The target, a DUF86 domain-containing protein: MIESDAIRLRHMLDAAQRAMSFAARRSREDLDKDEMLTLSLVKCIEIIGEAATKVSDECQKTNPGIPWDDIIGMRNRLIHAYFDINRDIVWSTITEDLPSLVAELKAVLPDESEQQT

The starting binder, a nanobody: QVQLVESGGGLVQAGGSLRLSCAASGFDFSIVNTHWYRQAPGKEREWVAAISAGGRWKHYADSVKGRFTISRDNAKNTVYLQMNSLKPEDTAVYYCNVKALDEDFGVYDYWGQGTQVTVSS

Predicted starting complex, target first:
């Protein structure tokens, strides 16, 4: 795996973990009341998708267990129009899809502890 | 303790079908992505198919697209691989695999013991 691909995978992982942290101890209903939370979650999902588009074809083919097309396309499913965020899809992405994506990304990344530097 | 047990392998003629099962204990398939891998004699283990935690994202290796279908039954905590139009080159030991997060965000990588599929011409 080339270094630029590892960097992009780490960006995906960091954004996914950040989104899960922002949503911790929250509920779906909080997205109706807290626009800052909602926009922060959407931004994390956009970062994940954008980073995934920049991972090389070779890295994607050597890691076929990662659902690349779904990850790249997931922000399109959130935003029906640029002012109309689908909060149900935001919530389901964070709670149902991101935890398993984090596990997949950690399994692919080099065995460097994030806490050992 | 997490365990994965594959079953459903056997001997089948080319053009036939088999359905593999992966039954889990110690975790719920709805919170992990589940993968099928296979390893033919003398070859490296290769990825075959995956189903996402939500069950909506399914994807397959090019060599099996259109012939294999991955699915999940949450009530039985079991993932399936329906293998149709089998070819001799599908002969391998088939393994299911999951990656799970613990509460400290460590990753556990679990494998079953495998089930043998043999396709005769």
């Amino acid at each position: 795996m080339i270094e630029s691909d590892a960097i992009r995978l780490r960006h995906m992982l960091d954004a996914a973990q950040r989104a899960m942290s922002f949503a911790a101890r929250r509920s779906r209903e909080d997205l109706d009341k807290d626009e800052m939370l909602t926009l922060s979650l959407v931004k994390c999902i956009e970062i994940i998708g954008e980073a995934a588009t920049k991972v090389s074809d070779e890295c994607q083919k050597t890691n076929p267990g990662i659902p690349w097309d779904d990850i790249i396309g997931m922000r399109n499913r959130l935003i029906h129009a640029y002012f109309d965020i689908n909060r149900d899809i935001v919530w389901s992405t964070i709670t149902e899809d991101l935890p398993s994506l984090v596990a997949e990304l950690k399994a692919v990344l080099p065995d460097e502890s994030e806490q050992q530097t | 303790q997490v365990q994965l047990v594959e079953s459903g392998g056997g001997l089948v003629q080319a053009g036939g079908s088999l359905r593999l099962s992966c039954a889990a204990s110690g975790f719920d398939f709805s919170i992990v992505n589940t993968h099928w891998y296979r390893q033919a004699p003398g070859k490296e283990r290769e990825w075959v198919a995956a189903i996402s935690a939500g069950g909506r994202w399914k994807h397959y290796a090019d060599s099996v697209k259109g012939r294999f279908t991955i699915s999940r039954d949450n009530a039985k905590n079991t993932v399936y691989l329906q293998m149709n139009s089998l070819k001799p080159e599908d002969t391998a030991v088939y393994y299911c695999n999951v990656k799970a997060l613990d509460e400290d965000f460590g990753v556990y990588d679990y494998w079953g013991q495998g089930t043998q599929v043999t396709v005769s011409s």

The site combines a target loop, Pro64 to Pro67, with helical surface that includes Asp70 and the stretch from Glu96 to Ala107. It offers acidic side chains, exposed backbone and small nonpolar patches. Residues are numbered sequentially along each chain, without an antibody numbering scheme.

All structures here, and all verdicts on whether a swap helps, hurts or leaves binding alone, are computed rather than measured. Each variant is made from and compared with the parent sequence, the best design so far.

Problem: What happens with Phe105→Trp, in the binder's CDR3 loop?

Solution: The variant scores level with the parent sequence and is not kept. Phe105 has no lasting contact, whereas tryptophan rests against target Met20 and its backbone hydrogen-bonds to target Lys106. New contacts need not bring a predicted gain.

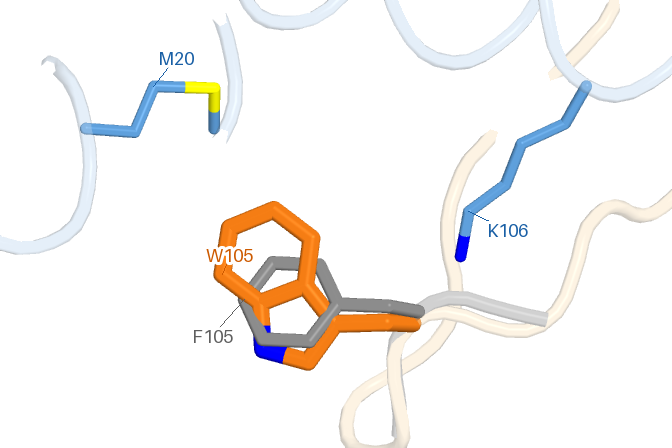
Phe105→Trp, with the old side chain in gray, the new one in orange, and target Met20 and Lys106 in blue. The close-ups each come from a single predicted structure, whose polar contacts are dashed; the text counts only contacts that most of the models share.

Problem: How does Phe105→Tyr fare at the same position?

Solution: The predicted effect is neutral, so phenylalanine stays. Tyrosine only grazes target Lys106, and its added hydroxyl appears to find no useful partner.

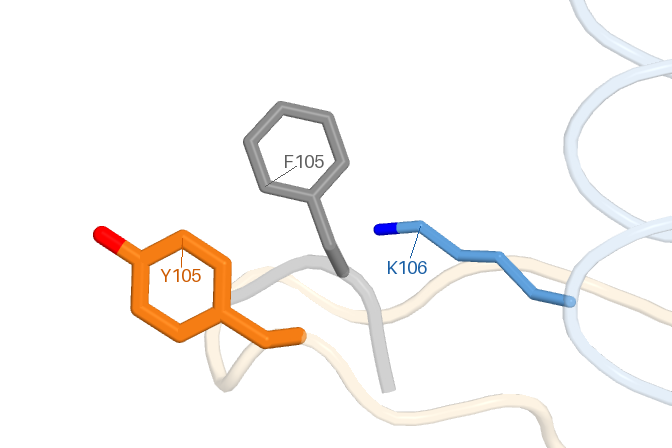
Phe105→Tyr beside target Lys106, with the old binder superimposed on the new pose.

Problem: What does Arg56→His do in the binder's CDR2?

Solution: It scores below the parent sequence and is dropped. Arg56 forms salt bridges with target Glu96 and Asp97, which a shorter, mostly uncharged histidine would probably struggle to replace. The variant cannot be placed reliably on the target, so its own contacts are unknown.

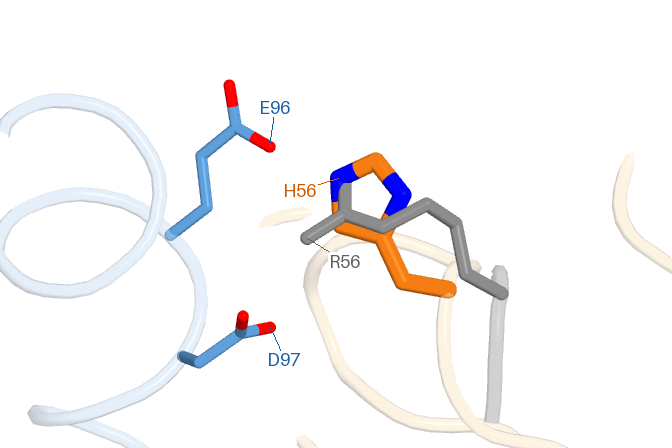
Arg56→His, shown with target Glu96 and Asp97.

Problem: What follows from Leu101→Phe in CDR3?

Solution: The predicted effect is negative, and leucine is retained. Leu101 lies against target Val102 and Ala103, while the variant has no dependable modelled placement. A larger, rigid ring may fit this patch of helix poorly, even though both side chains are hydrophobic.

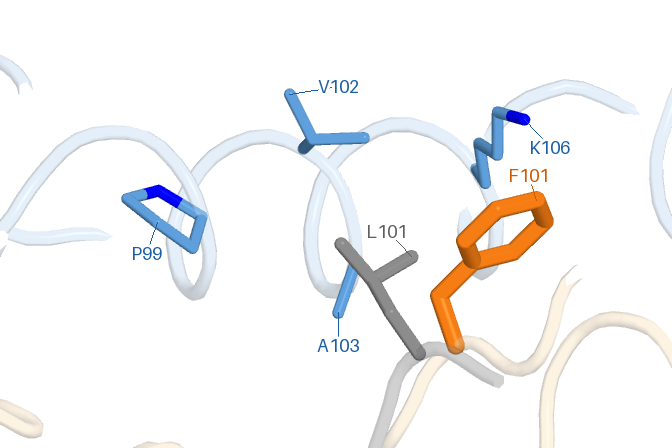
Leu101→Phe near target Pro99, Val102, Ala103 and Lys106.

Problem: How does the charge reversal Asp109→Arg in CDR3 turn out?

Solution: This variant scores above the parent sequence and takes its place. Aspartate has no stable contact, but arginine reaches target Ala107, leaning on it and hydrogen-bonding to its backbone. The gain plausibly comes from a long side chain that can donate a hydrogen bond to a backbone carbonyl, as aspartate cannot.

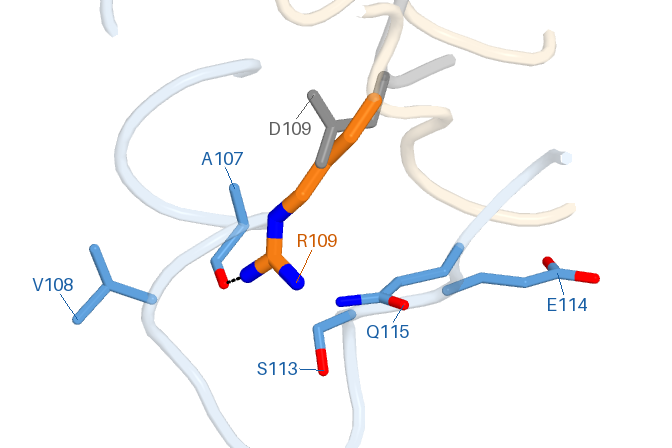
Asp109→Arg with target Ala107, Val108 and Ser113 to Gln115.

Problem: What is the effect of Arg56→Lys in CDR2?

Solution: Lysine scores below arginine, which stays. In this parent sequence, Arg56 forms a salt bridge with target Asp97. Lysine keeps that bridge and adds a hydrogen bond to target Ser92, while binder Asn33 loses its packing against target Glu104. These contacts do not clearly explain the drop, but charge alone seems insufficient, and arginine's broad guanidinium group may matter.

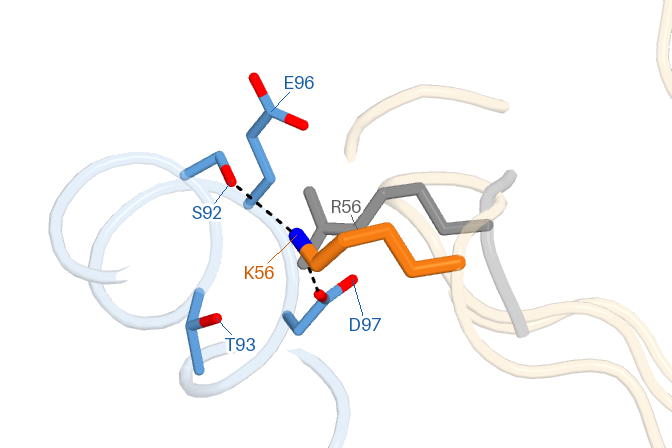
Arg56→Lys among target Ser92, Thr93, Glu96 and Asp97.

Problem: How does the design respond to Lys99→Val in CDR3?

Solution: The predicted effect is strongly positive, and the variant becomes the parent sequence. Lysine lies against target Glu104 and Ala107, with a salt bridge to Glu104, whereas valine sits on target Ala103.

Elsewhere, binder Asn33 gains hydrogen bonds to target Glu104 and the Ser100 backbone, and the backbone of binder Ala53 bonds to Ser100. Binder Ser52 and Arg109 lose their hydrogen bonds to target Asp97 and Ala107, respectively, and binder Leu101 leaves target Val102. A nonpolar side chain may let the binder settle better against the helix, outweighing the lost salt bridge.

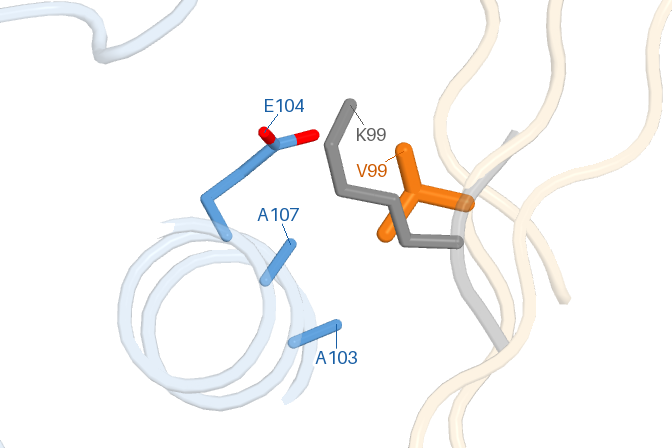
Lys99→Val facing target Ala103, Glu104 and Ala107.

Problem: What happens when Asn33→Phe in CDR1 joins Ser52→Glu and His59→Ile in CDR2?

Solution: The combination scores far below the parent sequence and is discarded. Phe33 touches target Pro67, Ser100 and Glu104 but lacks asparagine's hydrogen bonds to Ser100 and Glu104. Where Ser52 merely brushes target Ser100, Glu52 puts a negative charge near target Asp97. Ile59 lies along the target loop without histidine's bonds to the Pro64 and Gly65 backbone.

Binder Ala53 also loses its bond to Ser100, and binder Arg56 its packing against target Glu96 and Asp97. Lost hydrogen bonds and charge repulsion are both plausible causes, but no single swap can be blamed.

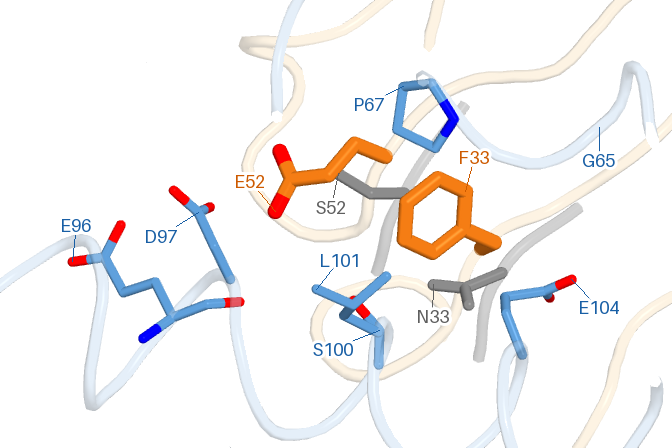
Asn33→Phe and Ser52→Glu, with target residues including Pro67, Asp97, Ser100 and Glu104.

Problem: What comes of Gly54→Ala in CDR2 together with Phe105→Gly and Tyr108→His in CDR3?

Solution: Their joint predicted effect is positive, and all three enter the parent sequence. The faint contact at binder position 54 moves from target Ser100 to Glu96 and Asp97. Gly105 makes a backbone hydrogen bond to target Lys106, which phenylalanine only skims, and His108 meets target Gln116 where tyrosine meets Gln115.

Binder Val99 gains contact with target Ala107, although binder Asn33 loses some of its hold on Ser100 and its hydrogen bond to target Glu104. Glycine's flexibility may help CDR3 settle, but the swaps are not tested separately.

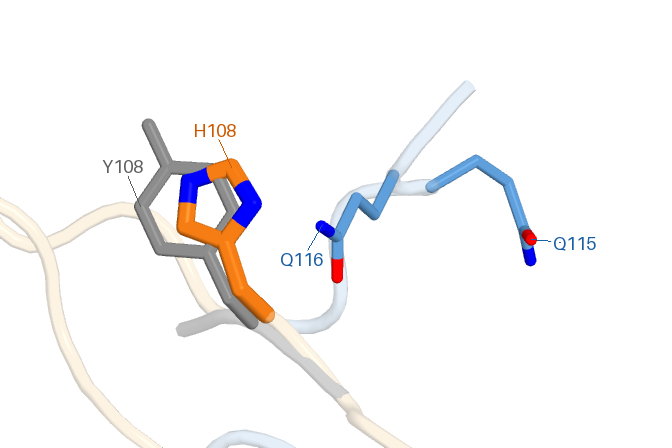
Tyr108→His beside target Gln115 and Gln116.

Problem: How does Val107→Ala in the binder's CDR3 compare?

Solution: It scores about the same, and valine remains. Either side chain rests against target Lys106 and Ala107, and binder Val99 adds contact with target Glu104 in the variant. A methyl group apparently suffices here.

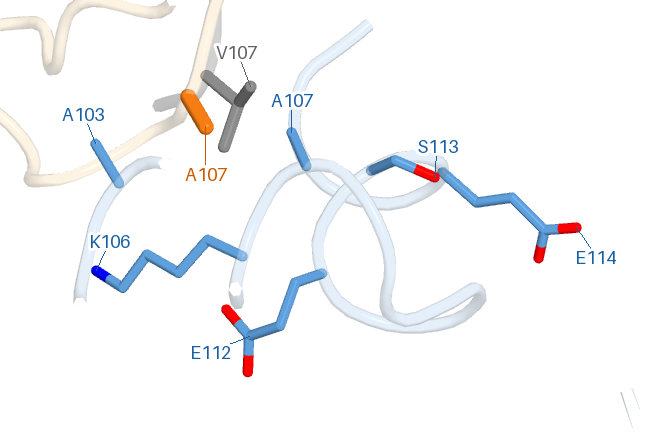
Binder Val107→Ala, with target residues including Ala103, Lys106 and Ala107.

Problem: What results from Asn33→Ser in CDR1 plus Val107→Gly and Tyr110→Asn in CDR3?

Solution: The variant scores below the parent sequence and is set aside. Asn33 hydrogen-bonds to target Ser100 and lies against target Glu104, while serine bonds to Glu104 instead. Gly107 gives up valine's packing and scarcely reaches target Ala103, Lys106 and Ala107. Binder position 110 has no persistent contact either way.

New contacts from binder Ala54, Arg56 and Val99 to target Glu96, Ser92 and Glu104, respectively, do not make up the difference. The changes at 33 and 107 are likely contributors, though neither is isolated.

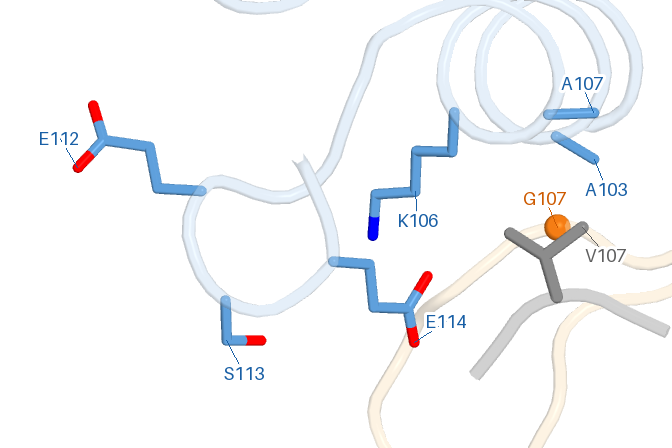
Binder Val107→Gly, with target residues including Ala103, Lys106 and Ala107.

Problem: What does Gly106→Tyr do in CDR3?

Solution: Predicted binding is essentially unchanged, so glycine stays. Tyrosine reaches target Glu114 and Gln115, where glycine has no regular partner. These residues lie near the end of the target chain, which may be too mobile to reward extra packing.

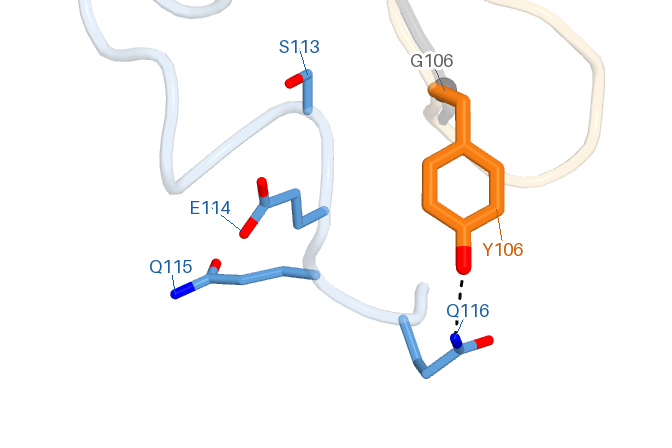
Gly106→Tyr alongside target Ser113 to Gln116.

Problem: How does Arg56→Val in CDR2 fare alongside Gly105→Leu and Val107→Leu in CDR3?

Solution: The predicted effect is strongly negative, and none is kept. In the parent sequence, Arg56 pairs with target Glu96 and Asp97, Gly105 bonds to target Lys106, and Val107 sits against target Lys106 and Ala107. No trustworthy arrangement emerges for the variant. Losing arginine fits the other results at 56, but the leucines may contribute too.

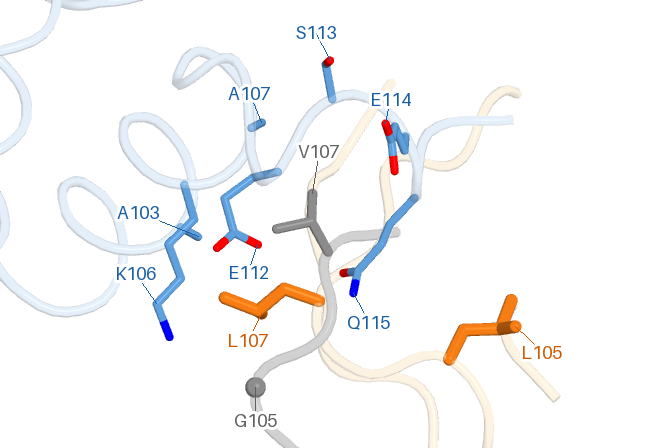
Val107→Leu and Gly105→Leu, with target residues including Ala103, Lys106 and Ala107.

Problem: What is the effect of Asn33→Tyr in CDR1?

Solution: Tyrosine scores below asparagine and is not adopted. The ring contacts target Pro67, Ser100 and Glu104, and binder Ala54 and Val99 pick up contacts with target Glu96 and Glu104, respectively. However, asparagine's hydrogen bond to Ser100 disappears, suggesting that a compact polar fit matters more here than added surface.

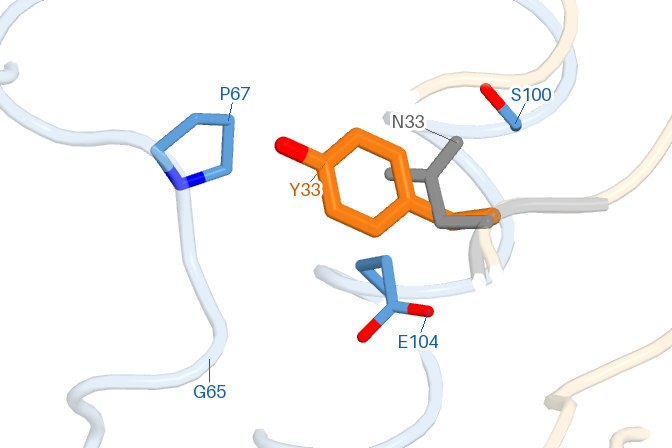
Asn33→Tyr among target Gly65, Pro67, Ser100 and Glu104.

Problem: What follows from Asp104→Tyr in the binder's CDR3?

Solution: The variant scores on a par with the parent sequence, which stands. Neither residue holds a contact with the target, probably explaining why such different chemistry matters so little.

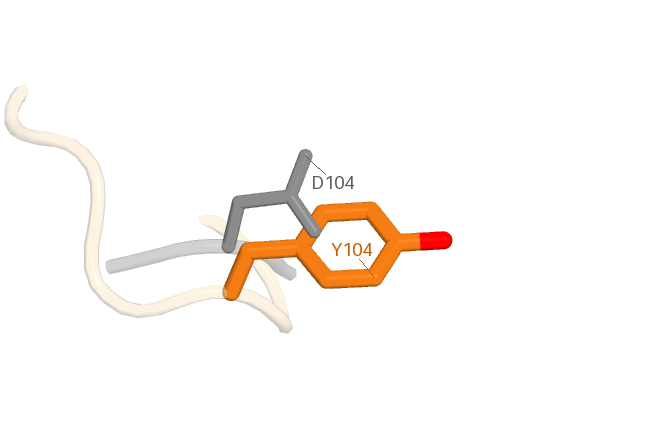
Binder Asp104→Tyr, with no target residue near enough to draw.

Problem: How does Val99→Ile in CDR3 turn out?

Solution: The predicted effect is negligible, and valine is kept. Both branched side chains cover target Ala103 and Ala107, so the extra carbon seems to be accommodated without adding anything.

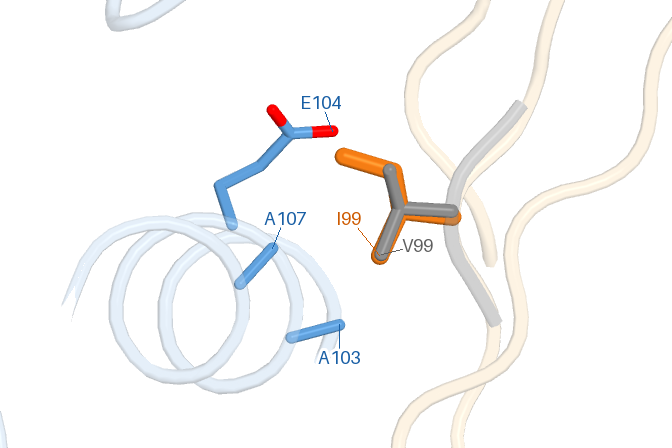
Val99→Ile facing target Ala103, Glu104 and Ala107.

Problem: What happens with Ile31→Thr in CDR1?

Solution: The two versions score alike, leaving isoleucine in place. Each makes only glancing contact with target Ser100, which suggests a peripheral position where polarity counts for little.

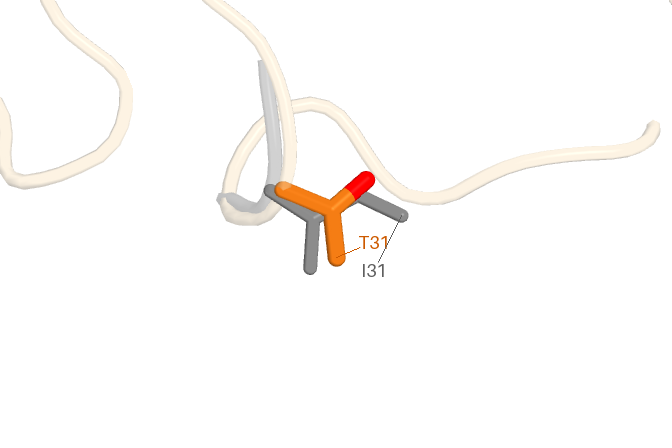
Ile31→Thr, with no target residue close enough to appear.

Problem: How does the design respond to Val99→Leu in CDR3?

Solution: Leucine scores level with valine and is not carried forward. It keeps the contacts with target Ala103 and Ala107 and adds Glu104, while binder Asn33 regains hydrogen bonds to Glu104 and the target Ser100 backbone. Aliphatic character appears more important at 99 than exact shape.

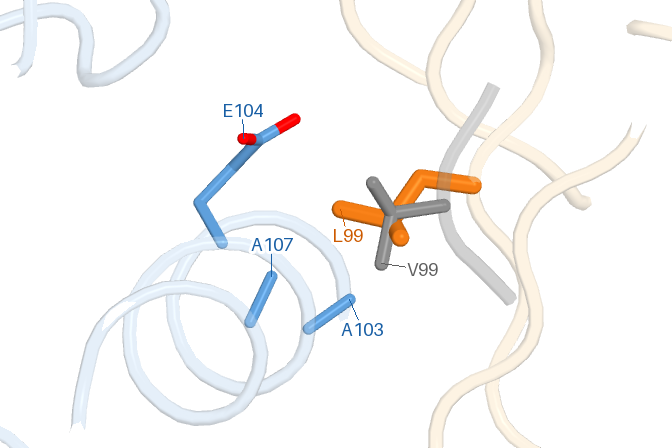
Val99→Leu beside target Ala103, Glu104 and Ala107.

Problem: What does His35→Thr do in CDR1?

Solution: It scores far below the parent sequence, so histidine stays. His35 spans the site, lying against target Gly65 and hydrogen-bonding to target Glu104. Threonine loses that bond and hardly reaches target Pro64 and Gly65. Binder Trp47 and His59 also lose their hold on Gly65, although binder Asn33 gains a bond to its backbone and binder Val99 meets Glu104. Histidine probably braces its neighbors against the target loop.

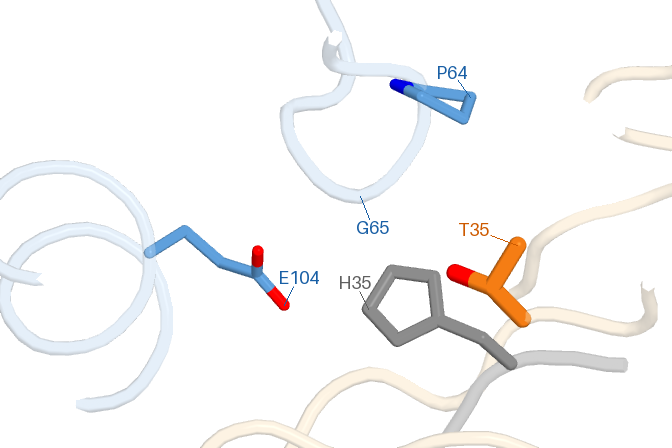
His35→Thr with target Pro64, Gly65 and Glu104.

The best design overall carries Gly54→Ala, Lys99→Val, Phe105→Gly, Tyr108→His and Asp109→Arg. It scores far above the starting design, and its interface is predicted with confidence.

Its sequence: QVQLVESGGGLVQAGGSLRLSCAASGFDFSIVNTHWYRQAPGKEREWVAAISAAGRWKHYADSVKGRFTISRDNAKNTVYLQMNSLKPEDTAVYYCNVVALDEDGGVHRYWGQGTQVTVSS

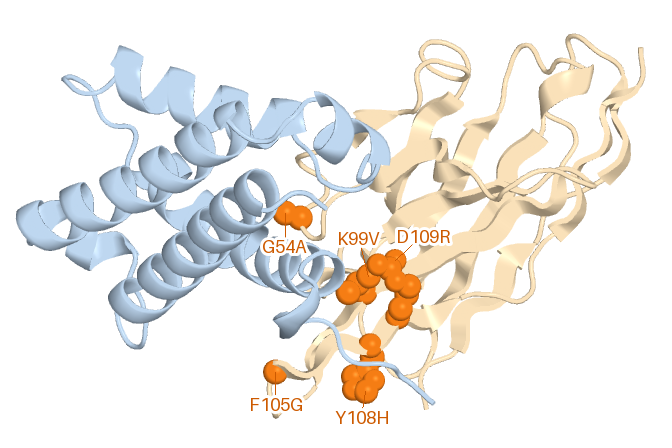
The final complex, with the target in pale blue, the binder in pale orange and side chains that differ from the start as orange spheres.

Against this target, the predictions favor a binder that holds both loop and helix through well-placed polar groups. His35 links target Gly65 to Glu104, Asn33 hydrogen-bonds to target Ser100, and Arg56 meets target Glu96 and Asp97. Binder Trp47, Trp57 and His59 supply rings against the target loop, with His59 also bonding to its backbone, though none of these is tested alone.

Toward target Ala103 and Ala107, the predictions favor aliphatic binder side chains: valine, isoleucine or leucine at 99, leucine at 101, and valine or alanine at 107. Arginine is preferred to aspartate at 109, although its contact does not persist in the final model. Ala54, Gly105 and His108 are supported only as a group, and the swaps tried at 31, 104 and 106 make little difference.

The predictions argue against lysine at 99, threonine at 35, a bulky ring at 33 or 101, and replacing Arg56, even with lysine. An acidic side chain near target Asp97 is also suspect, though that evidence comes only from a combined variant.